Designing a minibinder against a Stenotrophomonas DUF3106 domain-containing protein

Target, possibly a single domain of this protein: MGALGLNIPACAWEQLSEAQRESLLAPLRDRWNSADAGQRQRMLSHGQRWQTMSPEERDKARRGLRRFEHMSPEQREQARALFGQMRELPPAQRDALRERWSQMTPEQRKDWVRDNPPPAKPR

Starting binder: DEFVEKVVEEAAKIYEVSGDPEEVFRFFGALIDLMSPEIKRRIKEALKESGEDDVLYAAETAFIMFDR

Backbone model:
């Protein structure tokens, strides 16, 4: 089982203490134990693919994760609202929404989210 | 392309395991700097062909939010 979602340099893993490694692994162990056999097979494939990324690709992914972690609550609400509309709209209207959103000012996006609130939460 | 196939497969697996489209959105957001416009187009096409509708919508959301 490889380290997933942490974007830790390969050399750094060997420098971690056993306790630190166990702390990082425990959440994955819990997900594994609650998963069915098909989900477990997919989790193994996921870890293997991330391990084949070049150092440059891992660095870009790490920067992307930091960007997402710093998203404001407003930006997260916008993402949920957009996702909700994408699920409801036919293809042509989805394309139109994408084009409109790219041209909206921040204030126009706030107004749009107010008029198109996200669903309460995913099922 | 091997990258497109890997991304599509991983995104679908993340959604299958988590049941949460926000986790898929986070995945695409983390990788968007590795994607040219052509790669983004091919990912969307592959997701449409596979019938992974929620994964496709999460990818489109990420591309809209982080497109630079």
């Amino acid at each position: 089982m490889g380290a997933l979602g942490l974007n830790i340099p390969a050399c750094a893993w060997e420098q971690l203490s056993e306790a630190q490694r166990e702390s990082l692994l425990a959440p994955l162990r819990d997900r594994w134990n609650s998963a069915d056999a098909g989900q477990r097979q997919r989790m193994l494939s996921h870890g293997q693919r991330w391990q084949t990324m070049s150092p440059e690709e891992r660095d870009k992914a790490r920067r992307g994760l930091r960007r997402f972690e710093h998203m404001s609550p407003e930006q997260r609400e916008q993402a949920r609202a957009l996702f909700g509309q994408m699920r409801e709209l036919p293809p042509a209207q989805r394309d139109a929404l994408r084009e409109r959103w790219s041209q909206m000012t921040p204030e126009q996006r706030k107004d749009w989210v107010r008029d198109n609130p996200p669903p309460a939460k995913p099922r | 392309d091997e990258f497109v196939e890997k991304v599509v497969e991983e995104a679908a697996k993340i959604y299958e395991v988590s049941g949460d489209p926000e986790e898929v959105f986070r995945f695409f957001g983390a990788l968007i700097d590795l994607m040219s416009p052509e790669i983004k187009r091919r990912i969307k096409e592959a997701l449409k062909e596979s019938g992974e509708d929620d994964v496709l919508y999460a990818a489109e959301t990420a591309f809209i939010m982080f497109d630079r």

All structures and binding outcomes described here were predicted by a model rather than measured.

Round 1. D33E/T61M was made in the starting binder, the first reference. Binder Asp33, in helix 2, formed a salt bridge with target Arg67, and Thr61, in helix 4, rested on target Ala79 and Leu82. The predicted verdict on binding was strongly unfavorable. No reliable pose emerged, and the pair was dropped. Methionine may have been too long for that space, although neither mutation was tested alone.

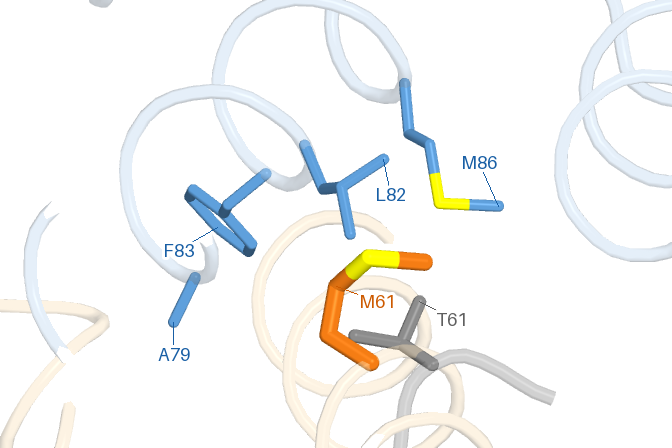
T61M beside target Ala79, Leu82, Phe83 and Met86, with the old side chain gray, the new one orange and target residues blue. These views use one predicted model apiece and draw its polar contacts as dashes; a bond that most other predictions lack is treated as absent in the text.

Round 2. G29A/D33G changed helix 2, where Gly29 grazed target Gly64 and Arg67 and Asp33 paired with Arg67. Against the reference, the variant was predicted to win on binding, and it became the new reference. Ala29 additionally brushed target Phe68, Gly33 only skimmed target Lys60, and binder Arg26 gained contact with target Leu65. The salt bridge was evidently dispensable, perhaps because small side chains let the helix settle closer.

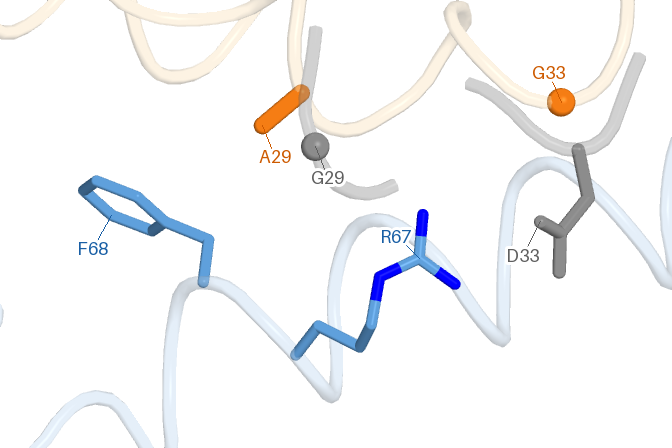
D33G and G29A with target Arg67 and Phe68.

Round 3. I32W/M65N replaced Ile32, which lightly touched target Arg67, and Met65, which lay against target Gln75, Gln78, Ala79 and Leu82. Following these mutations, the modelled complex showed severely impaired binding, and the reference stood. Trp32 leaned on target Arg67 and Asn65 hydrogen-bonded to target Trp101, but the pose shifted and binder Phe25 lost target Met71. The new contacts probably could not repay the lost nonpolar packing.

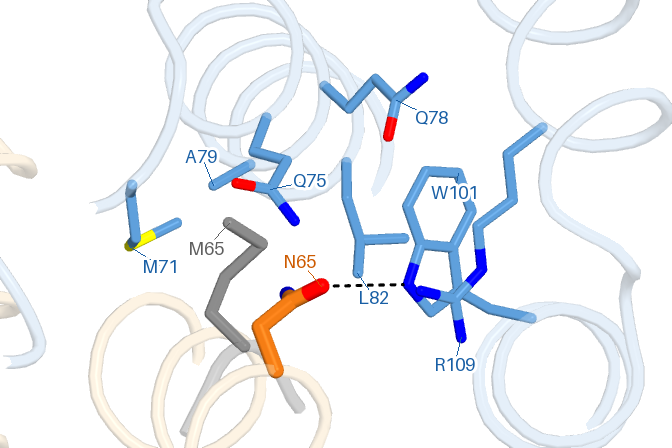
M65N with target Met71, Gln75, Gln78, Ala79, Leu82 and Trp101.

Round 4. P21Y/R26Y altered Pro21, which sat on target Phe83, and Arg26, which lay across target Leu65 and Phe68. The variant's computed affinity was far lower than that of the reference, which was kept. The model found no convincing pose. Two bulky rings may have crowded the face of helix 2.

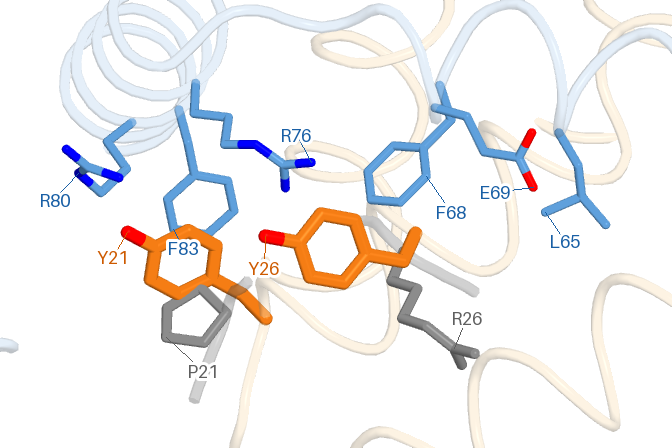
R26Y and P21Y near target Leu65, Phe68, Glu69, Arg76, Arg80 and Phe83.

Round 5. A29G/R68K changed Ala29, in light contact with target Gly64, Arg67 and Phe68, and the binder's terminal Arg68, which touched target Ser102. Predicted affinity decreased, so neither mutation was retained. Neither new residue held a steady contact, and binder Arg26 lost target Leu65 while approaching the like-charged target Arg76. The Leu65 contact had come and gone with Ala29, suggesting that its methyl group helped seat the helix, though Lys68 may also have contributed.

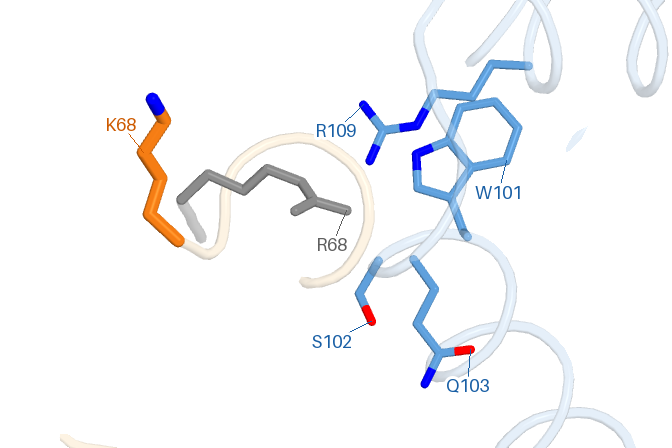
R68K with target Trp101, Ser102, Gln103 and Arg109.

Round 6. I14V/R26P replaced Ile14, in helix 1 against target His46, and Arg26, on target Leu65 and Phe68. The computed verdict on binding was unfavorable, leaving the reference in place. Val14 had no lasting contact and Pro26 reached only Phe68. Binder Glu22, Phe25 and Ala30 lost their respective contacts with target Arg76, Met71 and Leu65. Proline lacks a backbone NH and may have distorted helix 2.

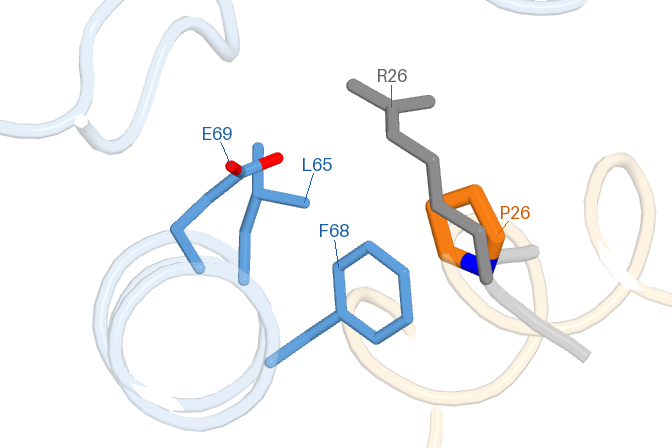
R26P with target Leu65, Phe68 and Glu69.

Round 7. A58V/F63E changed helix 4, where Ala58 touched target Phe83 and Phe63 had no steady partner. The pair was predicted to beat the reference on binding and was carried forward. Val58 stayed on Phe83, Glu63 grazed target Arg98, and binder Phe66 gained target Phe68. Valine may have covered the Phe83 ring more fully, and glutamate may have suited the nearby positive charge, but their contributions were not separated.

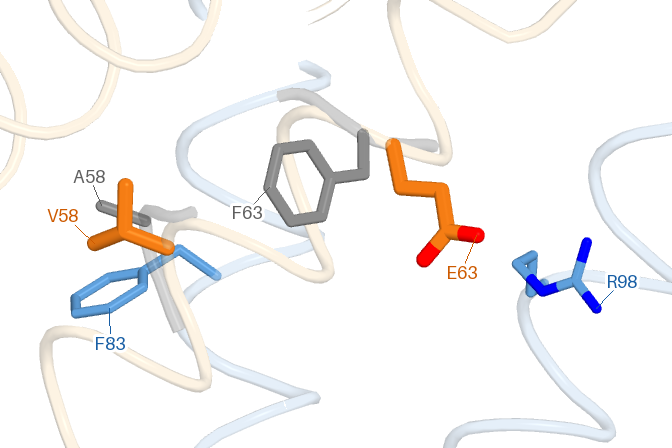
A58V and F63E with target Phe83 and Arg98.

Round 8. Y57F/E63K altered Tyr57, which lay against target Phe83, Met86, Arg87 and Arg94, and Glu63, at the edge of target Arg98. The modelled complex showed greatly weakened binding, and both mutations were discarded. No dependable pose remained. Losing a hydroxyl beside two arginines could have been costly, as could placing a positive charge near Arg98.

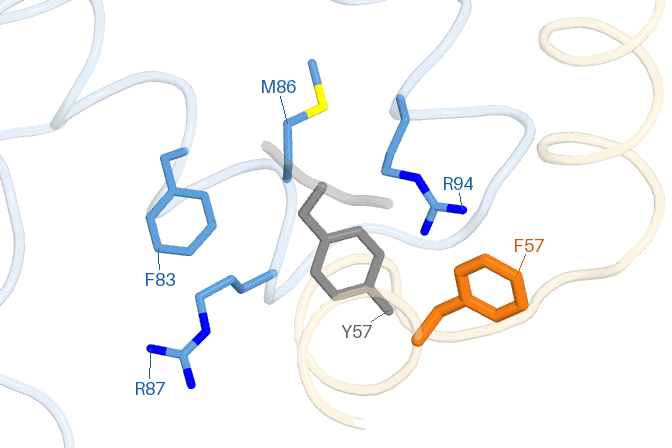
Y57F, laid onto the earlier design's pose, with target Phe83, Met86, Arg87 and Arg94.

Round 9. T61V/F66E changed Thr61, on target Ala79, and Phe66, which contacted target Arg67, Phe68 and Met71 and hydrogen-bonded to Arg67 through its backbone. Affinity appeared far lower in the prediction, so the reference remained. In a shifted pose, Val61 touched target Ala79, Leu82 and Phe83, whereas Glu66 scarcely reached Arg67. Removing the aromatic ring from a largely nonpolar patch was the likelier cause.

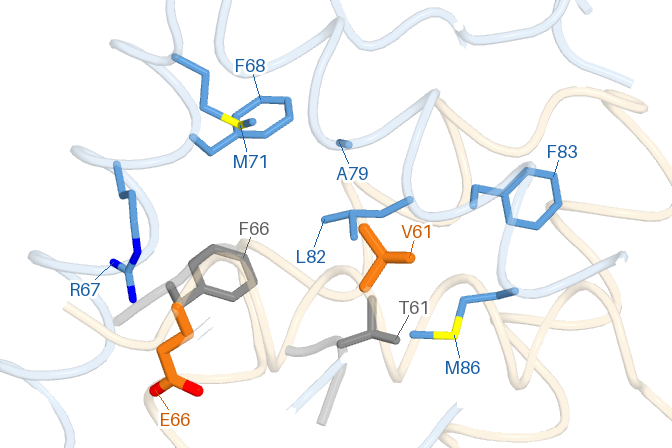
T61V and F66E with target Arg67, Phe68, Met71, Ala79, Leu82, Phe83 and Met86.

Round 10. I14L/D54T replaced Ile14, by then without a steady contact, and Asp54, which touched target Phe83 and formed a salt bridge with target Arg87. Predicted affinity fell sharply, and the pair was set aside. The variant could not be placed reliably. Since threonine carries no charge, loss of the salt bridge was a plausible explanation.

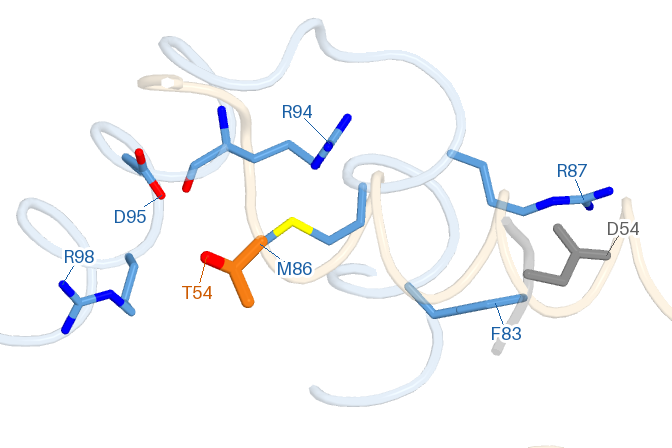
D54T, laid onto the earlier design's pose, near target Phe83, Met86, Arg87 and Arg94.

Round 11. D54L/Y57R changed two helix 4 residues that shared target Phe83 and Arg87, with Tyr57 also reaching target Met86 and Arg94. The modelled verdict on binding was heavily unfavorable, and the reference was kept. No credible pose was found. Removing an acid and adding an arginine beside two target arginines probably turned attraction into repulsion.

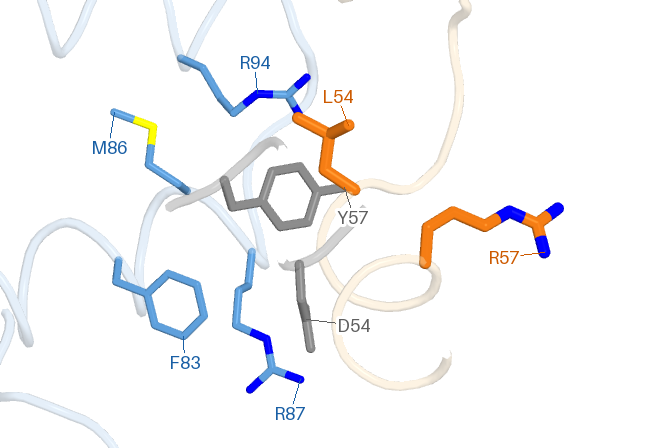
Y57R and D54L, laid onto the earlier design's pose, with target Phe83, Met86, Arg87 and Arg94.

Round 12. R26A/A29V altered Arg26, on target Leu65 and Phe68, and Ala29, which skimmed target Gly64, Leu65 and Phe68. Against the reference, the variant was expected to lose badly on binding and was not adopted. Both new residues touched only Phe68, while binder Phe66 lost that contact and its hydrogen bond to target Arg67. Ala26 was probably too short to reach Leu65, and branched Val29 may have displaced Phe68.

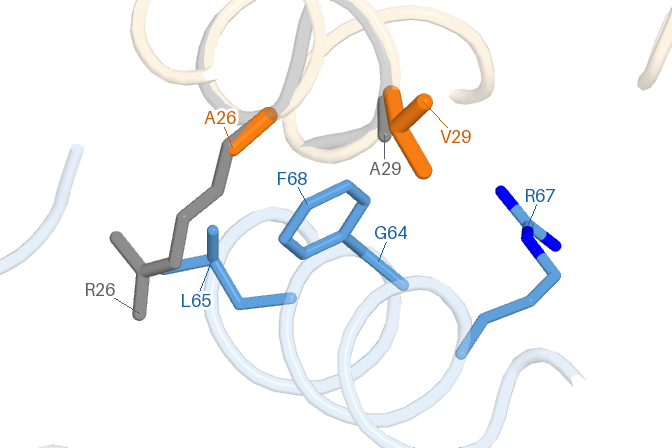
R26A and A29V, with the old binder laid onto the new pose, beside target Gly64, Leu65, Arg67 and Phe68.

Round 13. R26E alone reversed the charge of the residue lying across target Leu65 and Phe68. Following this mutation, the complex showed much poorer predicted binding, so Arg26 stayed. Glu26 kept both contacts, and binder Glu22 even gained a salt bridge with target Arg80, so the contacts did not explain the loss. A preference for positive charge, perhaps owing to nearby target Glu69, would fit every substitution tried here.

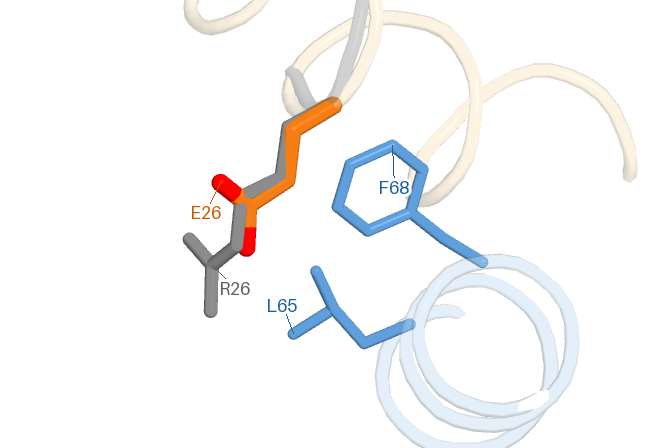
R26E, with the old binder laid onto the new pose, beside target Leu65 and Phe68.

Round 14. A30L/T61A changed Ala30, against target Leu65, and Thr61, against target Ala79. The variant's computed affinity was much lower than that of the reference, which stood. No trustworthy pose emerged. Leucine may have overfilled a tight space, or alanine may have left a gap.

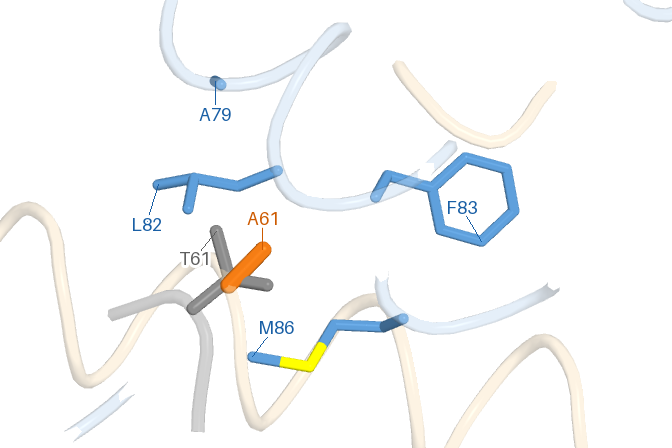
T61A with target Ala79, Leu82, Phe83 and Met86.

Round 15. E60P replaced Glu60, which formed a salt bridge from helix 4 to target Arg94. Predicted affinity dropped steeply, and the mutation was rejected. The model gave no reliable pose. Besides removing the charge, proline probably disrupted the helix that carried binder Tyr57, Thr61 and Ile64.

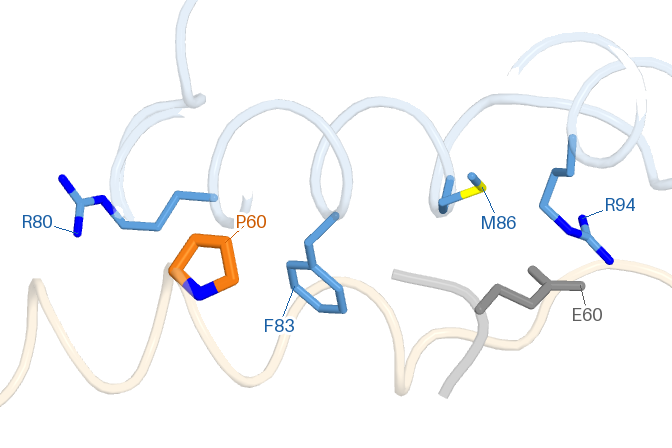
E60P, laid onto the earlier design's pose, with target Arg80, Phe83, Met86 and Arg94.

Round 16. F27V/Y57H altered Phe27, which just reached target Arg49, and Tyr57, on target Phe83, Met86, Arg87 and Arg94. The predicted verdict on binding was strongly unfavorable, and the reference was unchanged. No convincing pose remained. Histidine, smaller and more polar, may have covered that patch poorly, although Val27 could also have loosened the binder's own packing.

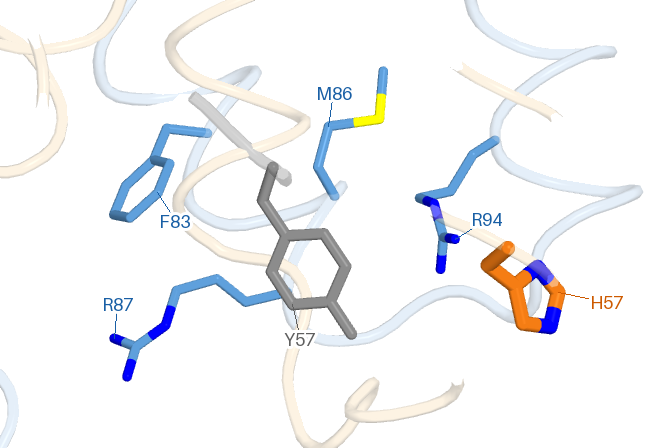
Y57H, laid onto the earlier design's pose, with target Phe83, Met86, Arg87 and Arg94.

Round 17. L31M changed a helix 2 residue that had no steady target contact in the reference. The variant was predicted to win on binding and became the reference. Met31 rested against target Arg49. Its longer, flexible side chain probably reached the nonpolar stem of that arginine more readily than leucine could.

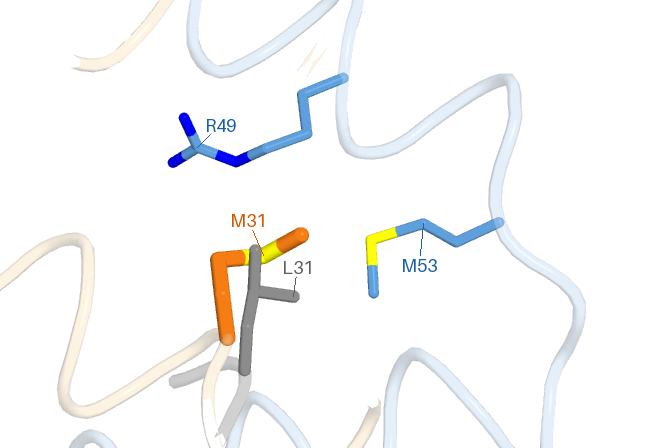
L31M with target Arg49 and Met53.

Round 18. V17E replaced Val17, in helix 1, which lightly touched target Gln41 and Arg42. The modelled complex showed severely impaired binding, and the mutation was dropped. No dependable pose was found, despite the opposite charge on offer at Arg42. Such slight contacts did not explain the loss; a partly buried glutamate may have disturbed the binder's fold.

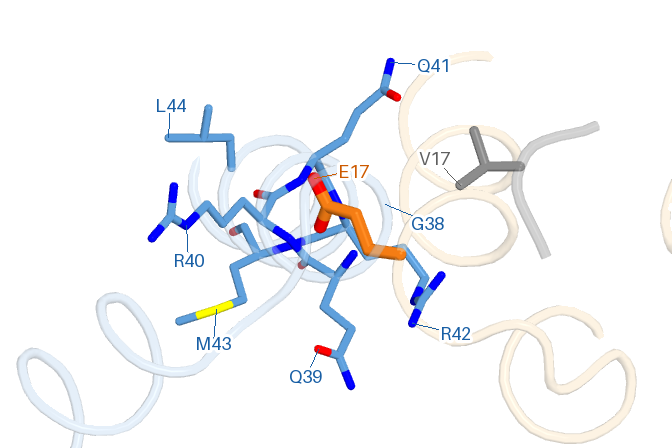
V17E, laid onto the earlier design's pose, near target Gln41 and Arg42.

The best design came from round 17 and carried G29A/L31M/D33G/A58V/F63E. It had a confidently modelled interface and was predicted to bind far better than the starting binder.

Final binder: DEFVEKVVEEAAKIYEVSGDPEEVFRFFAAMIGLMSPEIKRRIKEALKESGEDDVLYVAETAEIMFDR

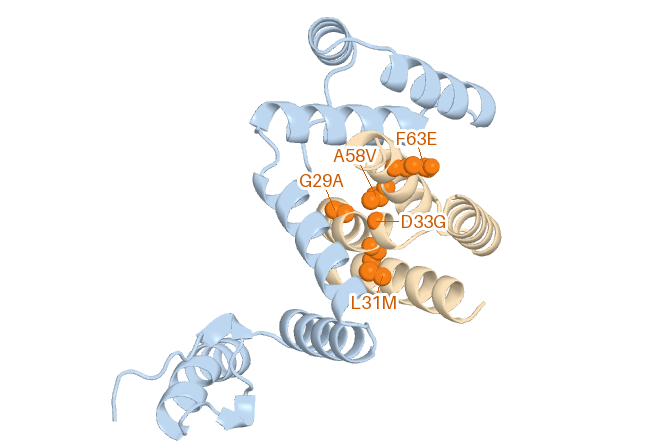
The whole final complex, with the target pale blue, the binder pale orange and side chains that differ from the start as orange spheres.

Overall, the predictions favored a binder that covered two largely nonpolar target patches and met the surrounding arginines with acids. On the patch formed by target Ala79, Leu82, Phe83 and Met86, the preferred binder had compact Pro21, Val58 and Thr61, longer hydrophobic Ile64 and Met65, and aromatic Tyr57. Binder Asp54 and Glu60 paired with target Arg87 and Arg94, and Glu63 lay near target Arg98.

On the patch formed by target Leu65, Phe68 and Met71, the predictions favored rings at binder Phe25 and Phe66, a long, positive side chain at Arg26, and small residues at Ala29, Ala30 and Gly33. At the edge, flexible binder Met31 and acidic Glu10 met target Arg49.

The predictions argued against glutamate at binder positions 17 and 26 and proline within helix 4. Less certainly, because the mutations came in pairs, they disfavored replacing Asp54, Tyr57 or Thr61, adding bulk at positions 21, 29 or 30, making positions 65 or 66 polar, and bringing positive charge toward target Arg87, Arg94 and Arg98.